Researcher: The target is a GFA family protein from Gammaproteobacteria, with this sequence: MNYKGGCLCGALRYQAERVPVTTGYCHCSLCRRSTGAPVVAFASFPIDGFTYTRGTPSIYRSSPTGRREFCNQCGTQIAYRDLDDPETVDVNSGTLDNIEHVEPTHHIFTADGVRWLNLGDHLPRYPQGEPGKD

The starting design is an 83-residue minibinder: GITLEDYIKDVKHQIGKIINRIKVAKDKLEKLEKKEDDSGDDDEEEKEEIKKNIKKLYRRLRKKKENLAELRKKRKEAKKAQQ

A model of the two together, with the target as the first chain:
Amino acid sequence: MNYKGGCLCGALRYQAERVPVTTGYCHCSLCRRSTGAPVVAFASFPIDGFTYTRGTPSIYRSSPTGRREFCNQCGTQIAYRDLDDPETVDVNSGTLDNIEHVEPTHHIFTADGVRWLNLGDHLPRYPQGEPGKD
Amino acid sequence: GITLEDYIKDVKHQIGKIINRIKVAKDKLEKLEKKEDDSGDDDEEEKEEIKKNIKKLYRRLRKKKENLAELRKKRKEAKKAQQ
């Protein structure tokens, strides 16, 4: 299977040659802030076979190990990487050419979710687990 | 700029992603363990690779939790310095 996508303006294109490890909805505030969407559908692809086929993404350093990749021409947020967990890349599913091929299977970080957003699916919902309190 | 609160949020995000990957790997392993014994050696090799991956992910999770605890300590100390 070959998954292809890119930014709004076409300056960045990518492909993923392997099926996603998982797909889901992320409700965390960082995903919300980085995209402007109240929830973000994602697909976690193996890094093996994931390449940018056109252009080179701009990178926002969200922490010492967090990297958000985006198009600096149109602003499209493509992917998130954790340098300490390098085997996968999390792609915003809305940037795929065929989003229907990456149907979400669960929700994560629902404890951070926007209360007025009601999604009517019956998928498992995970508050993101612990580690602690703020 | 990147604040201590932003770092804490990013590390919490990373912890949740690792927990999610562990759950996905455990579910895959469970499905392989419930299968009939049709594939023999191939299934056993795949099971062992998944177990190795789960162990690796737990080590990463522990390191991230330790980092988060240290960041929370720094946040607490910073709040006391502002009294």

Modeller: Every structure and effect discussed here comes from computational prediction, not measurement.

Researcher: The first candidate changes D to E at position 10 of the binder. Does binding survive intact?

Modeller: Yes, predicted binding stays about the same. In the binder's first helix, D10 rests against target L30 and hydrogen-bonds to target S62, S63 and Y80. The longer glutamate gives up the L30 contact and the bond to S63, but reaches target R68 to form a salt bridge. The gains and losses may simply cancel, and the working design keeps D10.

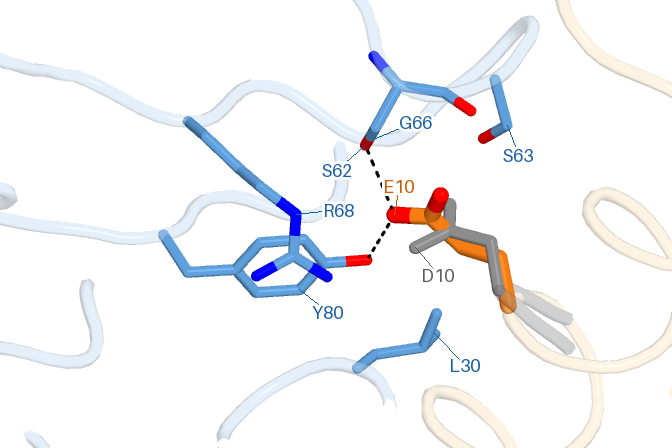
D to E at position 10, with the old side chain in gray, the new one in orange, and target residues including S62, S63, R68 and Y80 in blue. Only one of the repeated predictions is pictured each time, with dashes for its possible hydrogen bonds; some don't hold up in repeat predictions, and the text doesn't count them.

Researcher: Does D to N at position 10 raise, lower or preserve binding?

Modeller: It lowers predicted binding. Asparagine still touches target L30, S62 and S63 and bonds to S62, but the hydrogen bonds to S63 and Y80 disappear. Since glutamate is tolerated and this neutral amide is not, the hydroxyl-rich patch near target R68 seems to prefer a carboxylate. D10 stays.

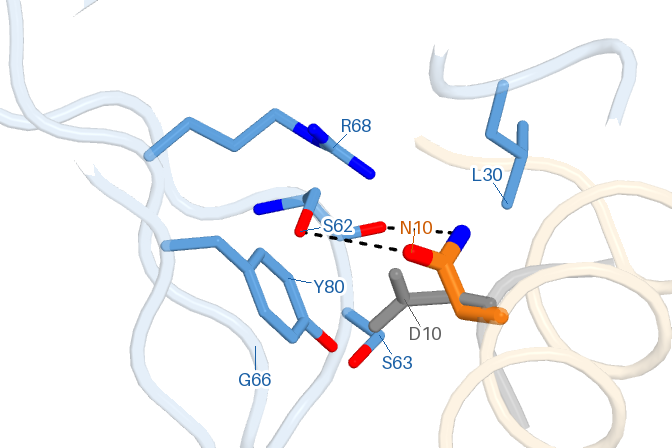
D to N at position 10, shown with target L30, S62, S63, R68 and Y80.

Researcher: Following I to Q at position 18, how does the candidate compare with the working design?

Modeller: It is predicted to bind worse, so I18 remains. Either side chain on this first-helix position only grazes target D85, so direct contacts do not explain the result. Among shifts elsewhere, binder K9, H13 and K17 lose their packing against target L30, Y80 and D90, respectively, which may mean the helix sits differently.

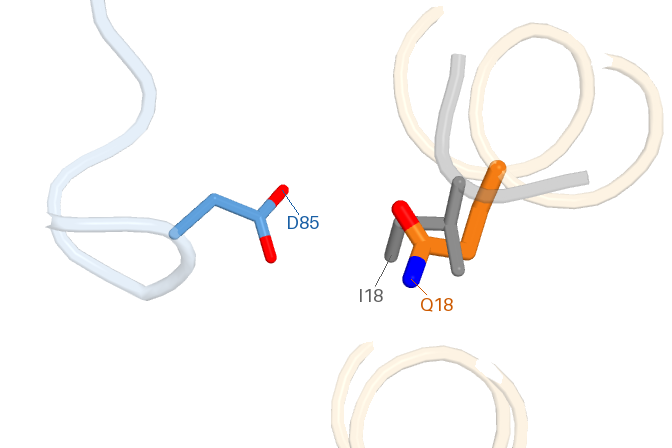
I to Q at position 18, shown with target D85.

Researcher: Would I to L at position 15 make the binder better?

Modeller: Probably not; the prediction is worse. I15, also in the first helix, makes only marginal contact with target E130, whereas leucine settles against it. Nothing else changes in the contacts, and they offer no clear reason for the decline. The edit is dropped.

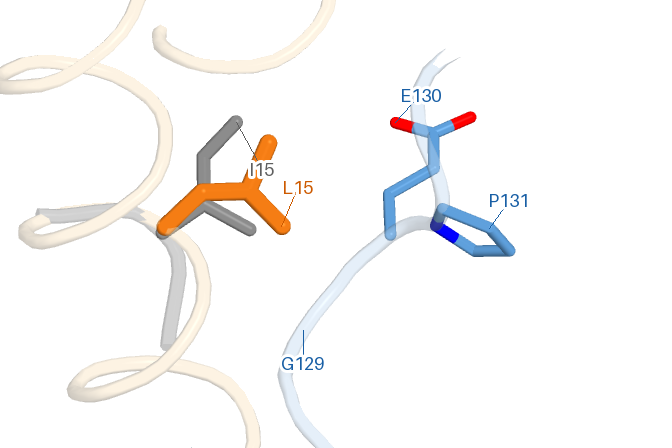
I to L at position 15, beside target G129, E130 and P131.

Researcher: True or false: with G to T at position 16, the candidate no longer binds as well as the working design.

Modeller: True, it is expected to bind less well. G16 lies in the first helix, just brushing target F109 and Q128. Threonine packs against target I108 and F109, but binder D10 loses its hold on target S62, and binder H13 comes away from target C28. A side chain here may nudge the helix off those other partners, so G16 is kept.

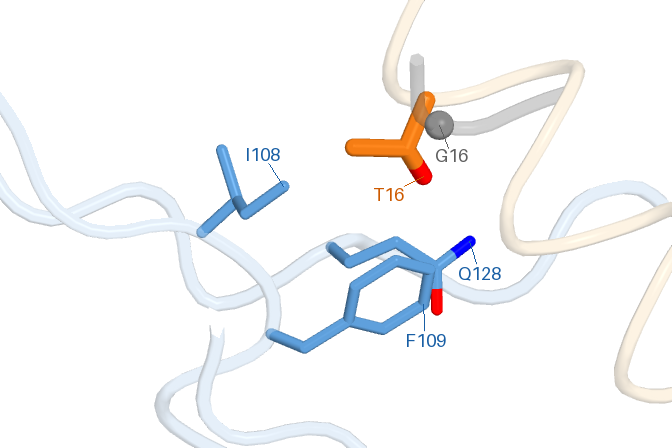
G to T at position 16, with target I108, F109 and Q128.

Researcher: Is Y to M at position 7 predicted to strengthen or weaken binding?

Modeller: It is predicted to weaken it. Early in the first helix, Y7 lies against S63 and P64 of a target loop, and methionine retains only the P64 contact. Aromatic rings often stack well on proline, and a thin, flexible chain probably covers this loop less effectively. Y7 stays.

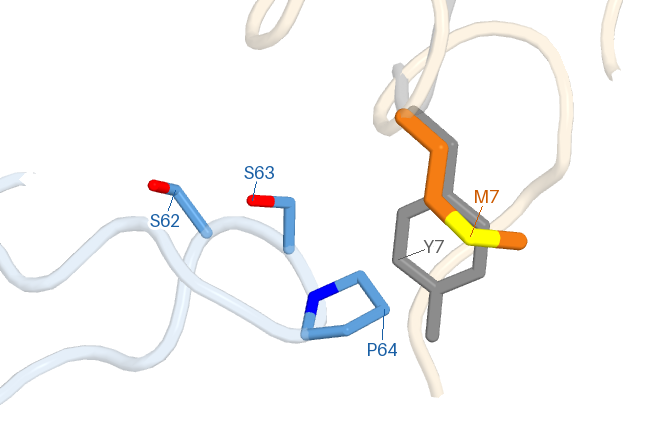
Y to M at position 7, next to target S62, S63 and P64.

Researcher: Does binding survive K to M at position 17 intact?

Modeller: Yes, it is intact in the prediction. From the first helix, K17 forms a salt bridge with target D90 and touches target I108. Methionine exchanges these for hydrophobic contact with target F42. That suggests nonpolar packing can stand in for the charge pair, but with no clear gain, the working design retains K17.

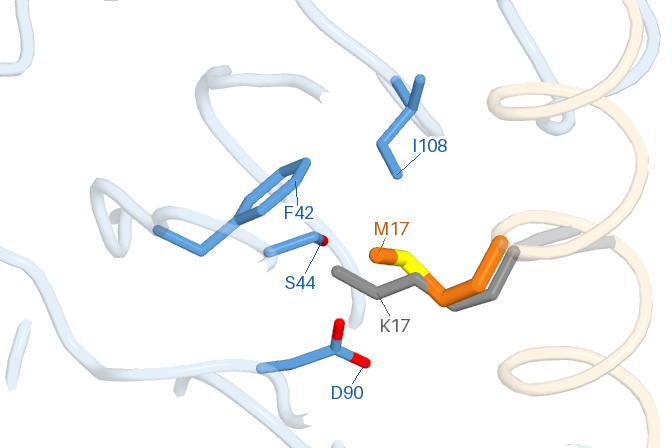
K to M at position 17, among target F42, S44, D90 and I108.

Researcher: Does G to R at position 16 raise, lower or preserve binding?

Modeller: It lowers modelled binding. Where glycine hardly meets the target, arginine contacts target I108, F109, Y126 and G129 and hydrogen-bonds to the Q128 backbone. Yet binder D10 and H13 lose target S62 and C28, just as with threonine. The same losses from such different side chains suggest that glycine lets the helix sit close. G16 is retained.

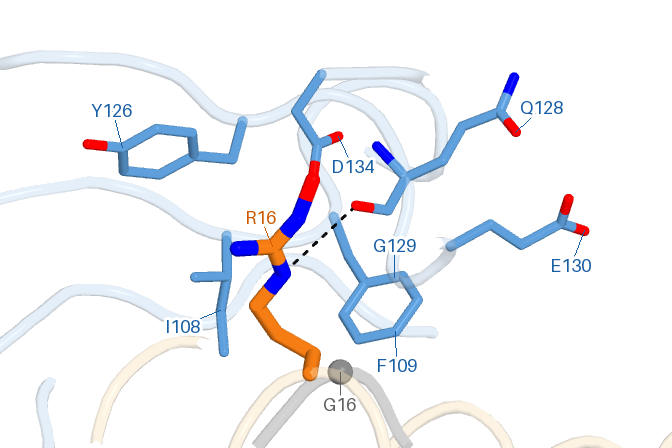
G to R at position 16, with target I108, F109, Y126, Q128 and G129.

Researcher: After I to N at position 2, how does the candidate compare with the working design?

Modeller: Its predicted binding is far worse. I2, in the loop before the binder's first helix, leans on target S62. Asparagine loses that contact and only skims target Y60 and R61. Binder Y7 picks up contact with S62, but apparently cannot replace the nonpolar bulk at this edge. The edit is discarded.

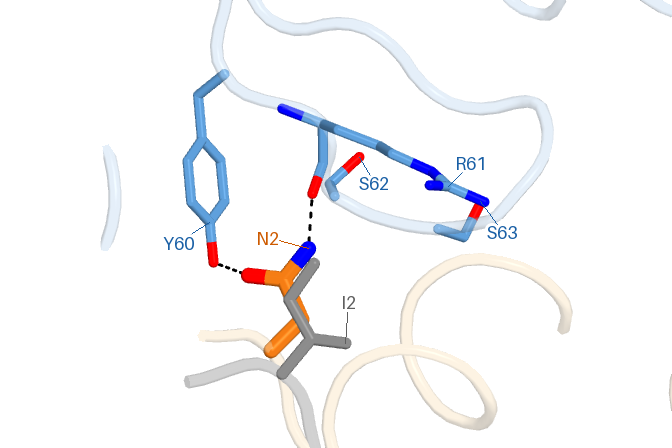
I to N at position 2, near target Y60, R61, S62 and S63.

Researcher: Would I to L at position 2 make the binder better?

Modeller: Probably not; it looks worse in the prediction, though less so than asparagine. Leucine keeps the contact with target S62 and adds S63, so the contacts alone do not account for the drop. Together, these candidates suggest that both nonpolar character and isoleucine's particular branching matter. I2 stays.

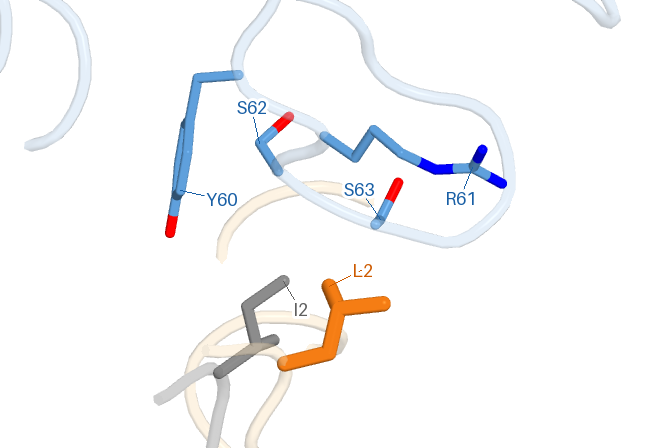
I to L at position 2, near target Y60, R61, S62 and S63.

Researcher: True or false: with R to K at position 21, the candidate binds less well than the working design.

Modeller: False; it is predicted to bind better. R21, in the first helix, forms a salt bridge with target D85. Lysine preserves that pairing while also packing against target T88 and hydrogen-bonding to it. The shorter side chain, with its compact charged tip, seems to fit better between these residues. K21 joins the working design.

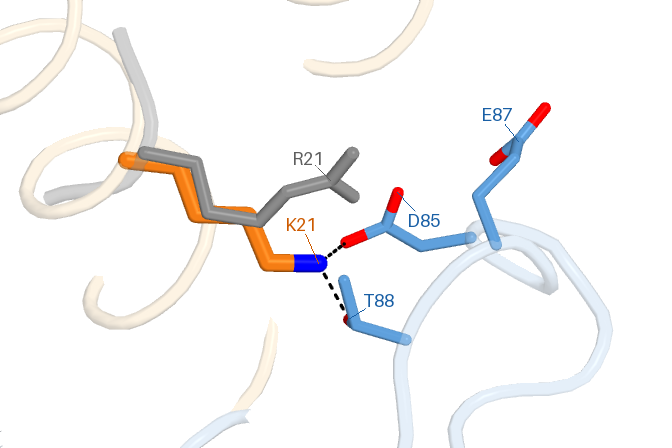
R to K at position 21, with target D85, E87 and T88.

Researcher: With K21 in place, is D to E at position 10 predicted to strengthen or weaken binding?

Modeller: Neither; predicted binding stays about the same. Glutamate again trades aspartate's hydrogen bond to target S63 for a salt bridge with target R68, while holding the bonds to S62 and Y80. This supports the idea that either acid suits the site. The working design continues with D10.

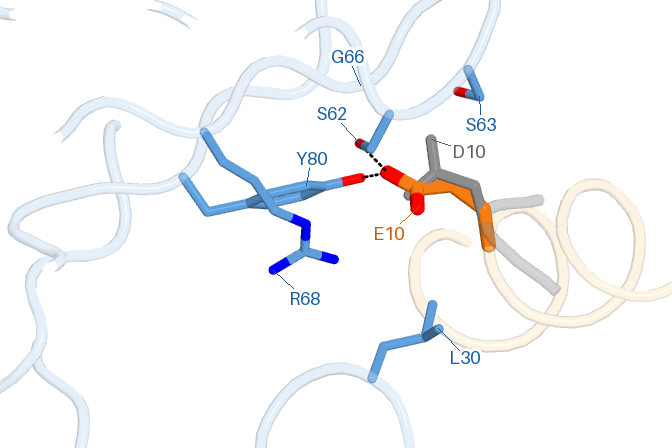
D to E at position 10 in the K21 design, with target L30, S62, S63, R68 and Y80.

Researcher: Does binding survive R to Y at position 60 of the binder intact?

Modeller: No, it is predicted to weaken. From the second helix, R60 forms salt bridges with target D85 and E87 and a hydrogen bond to the backbone of target D84. Tyrosine lies against target D85 and P86 without any of those bonds, and binder K21 stops packing against target T88. Losing the polar links to this acidic loop is a plausible cause, and R60 stays.

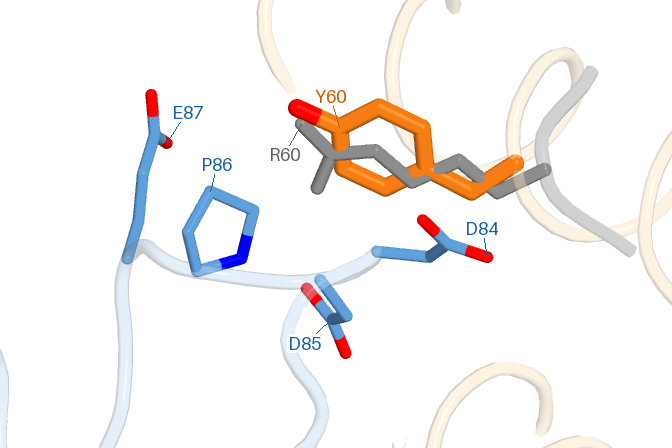
R to Y at position 60, beside target D84, D85, P86 and E87.

Researcher: Does H to F at position 13 raise, lower or preserve binding?

Modeller: It raises predicted binding. In the working design, H13 projects from the first helix onto target C28, L30 and Y80. Phenylalanine keeps those partners and extends to target C31 and F109. This largely nonpolar pocket probably suits a hydrophobic ring better than the smaller, polar histidine. F13 is carried forward alongside K21.

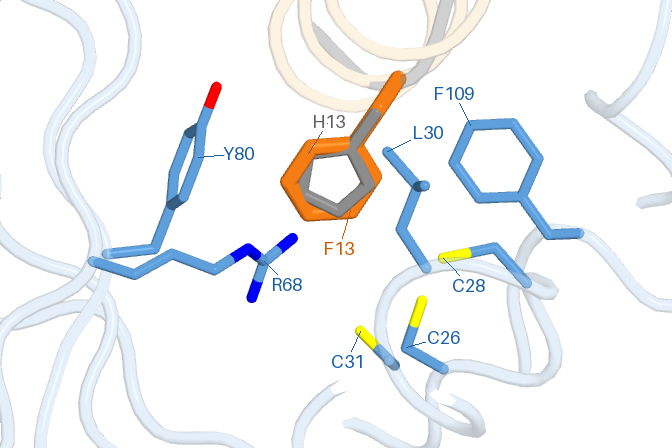
H to F at position 13, among target C28, L30, C31, Y80 and F109.

Researcher: Following Q to N at position 14, how does the candidate compare with this working design?

Modeller: It is predicted to bind far worse. Q14, next along the first helix, hydrogen-bonds to target T65 and Y80 and packs against Y80 and D82. Asparagine keeps the Y80 bond and D82 contact but misses T65. Binder K12 also loses its salt bridge to target D134, and binder V24 leaves target T22. The amide is unchanged, so shorter reach is the likely problem. Q14 stays.

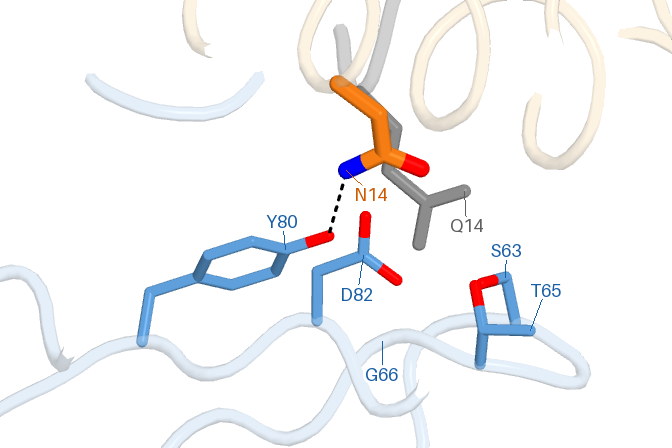
Q to N at position 14, with target T65, Y80 and D82.

Researcher: Would Q to S at position 14 make the binder better?

Modeller: Probably not; computed binding is again far worse. Serine makes none of glutamine's hydrogen bonds and scarcely reaches target Y80 or D82. Binder D10 loses its own bond to Y80 as well. Both shorter residues point to a need for enough length to span target T65 and Y80, and Q14 is kept.

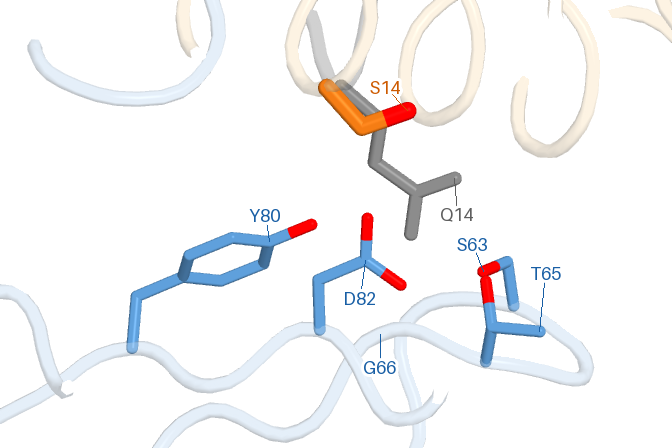
Q to S at position 14, with target T65, Y80 and D82.

Researcher: True or false: with F to W at position 13, the candidate no longer binds as well as the working design.

Modeller: True, and the predicted loss is large. Tryptophan adds target C26 and D90 to the ring's neighbours but gives up L30. Some contacts appear elsewhere, while binder K12 and R75 lose their salt bridges to target D134 and binder V24 loses target T22. The pocket may be filled by phenylalanine already, so that a larger ring shifts the binder. F13 remains.

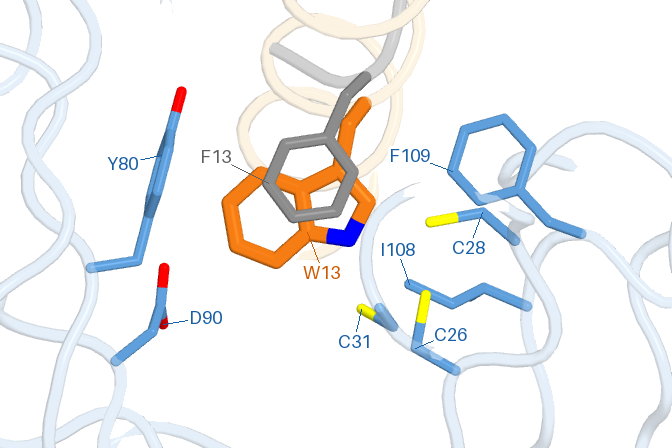
F to W at position 13, among target C26, C28, C31, Y80, D90 and F109.

Researcher: Now that F13 is present, is R to Y at position 60 predicted to strengthen or weaken binding?

Modeller: Neither; this time predicted binding is about the same. Tyrosine again gives up arginine's salt bridges and rests against target D85 and P86, but now it also hydrogen-bonds to target E87. That polar link may explain why the edit is tolerated here, though the contacts do not show how F13 would bring it about. The working design keeps R60.

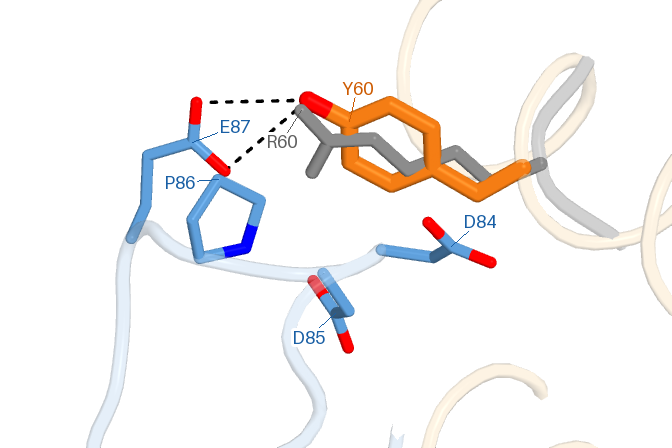
R to Y at position 60 in the F13 and K21 design, beside target D84, D85, P86 and E87.

Researcher: Which design comes out best overall?

Modeller: The one combining R to K at position 21 with H to F at position 13. It is predicted to bind far better than the start, with a confidently modelled interface. Its sequence is: GITLEDYIKDVKFQIGKIINKIKVAKDKLEKLEKKEDDSGDDDEEEKEEIKKNIKKLYRRLRKKKENLAELRKKRKEAKKAQQ

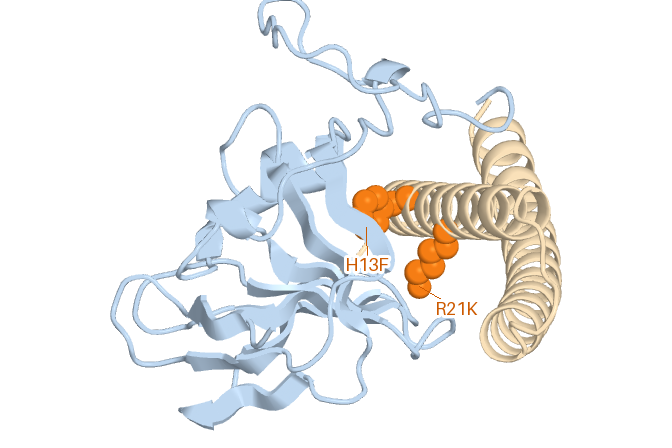
The whole final complex, with the target in pale blue, the binder in pale orange, and the changed side chains, F13 and K21, as orange spheres.

Researcher: What does this target want from a binder?

Modeller: The predictions favor an interface carried mainly by the first helix. At its centre, they favor phenylalanine at position 13 for the pocket formed by target C28, L30, C31, Y80 and F109, and glutamine at 14 to span target T65 and Y80. Position 10 suits either acidic residue, bonding to target S62 and Y80, and position 21 suits lysine, joining target D85 and T88. Glycine at 16 appears to allow a close approach, while isoleucine at 2 and tyrosine at 7 cover the target loop from S62 to P64. Position 17 accepts lysine or methionine.

The second helix supplies positive charge, with binder K56, R60 and K64 facing the target's acidic stretch from D82 to E87, and binder R72 and R75 facing target D134. Of those, only position 60 is varied, and arginine is the more dependable choice there.

The predictions argue most strongly against tryptophan at 13, a shorter side chain at 14 and asparagine at 2. They also disfavor a neutral amide at 10, added bulk at 16, methionine at 7, glutamine at 18, and even leucine at 2 or 15. Extra contacts alone are a poor guide: the favored edits add to what a residue already does while keeping its existing partners.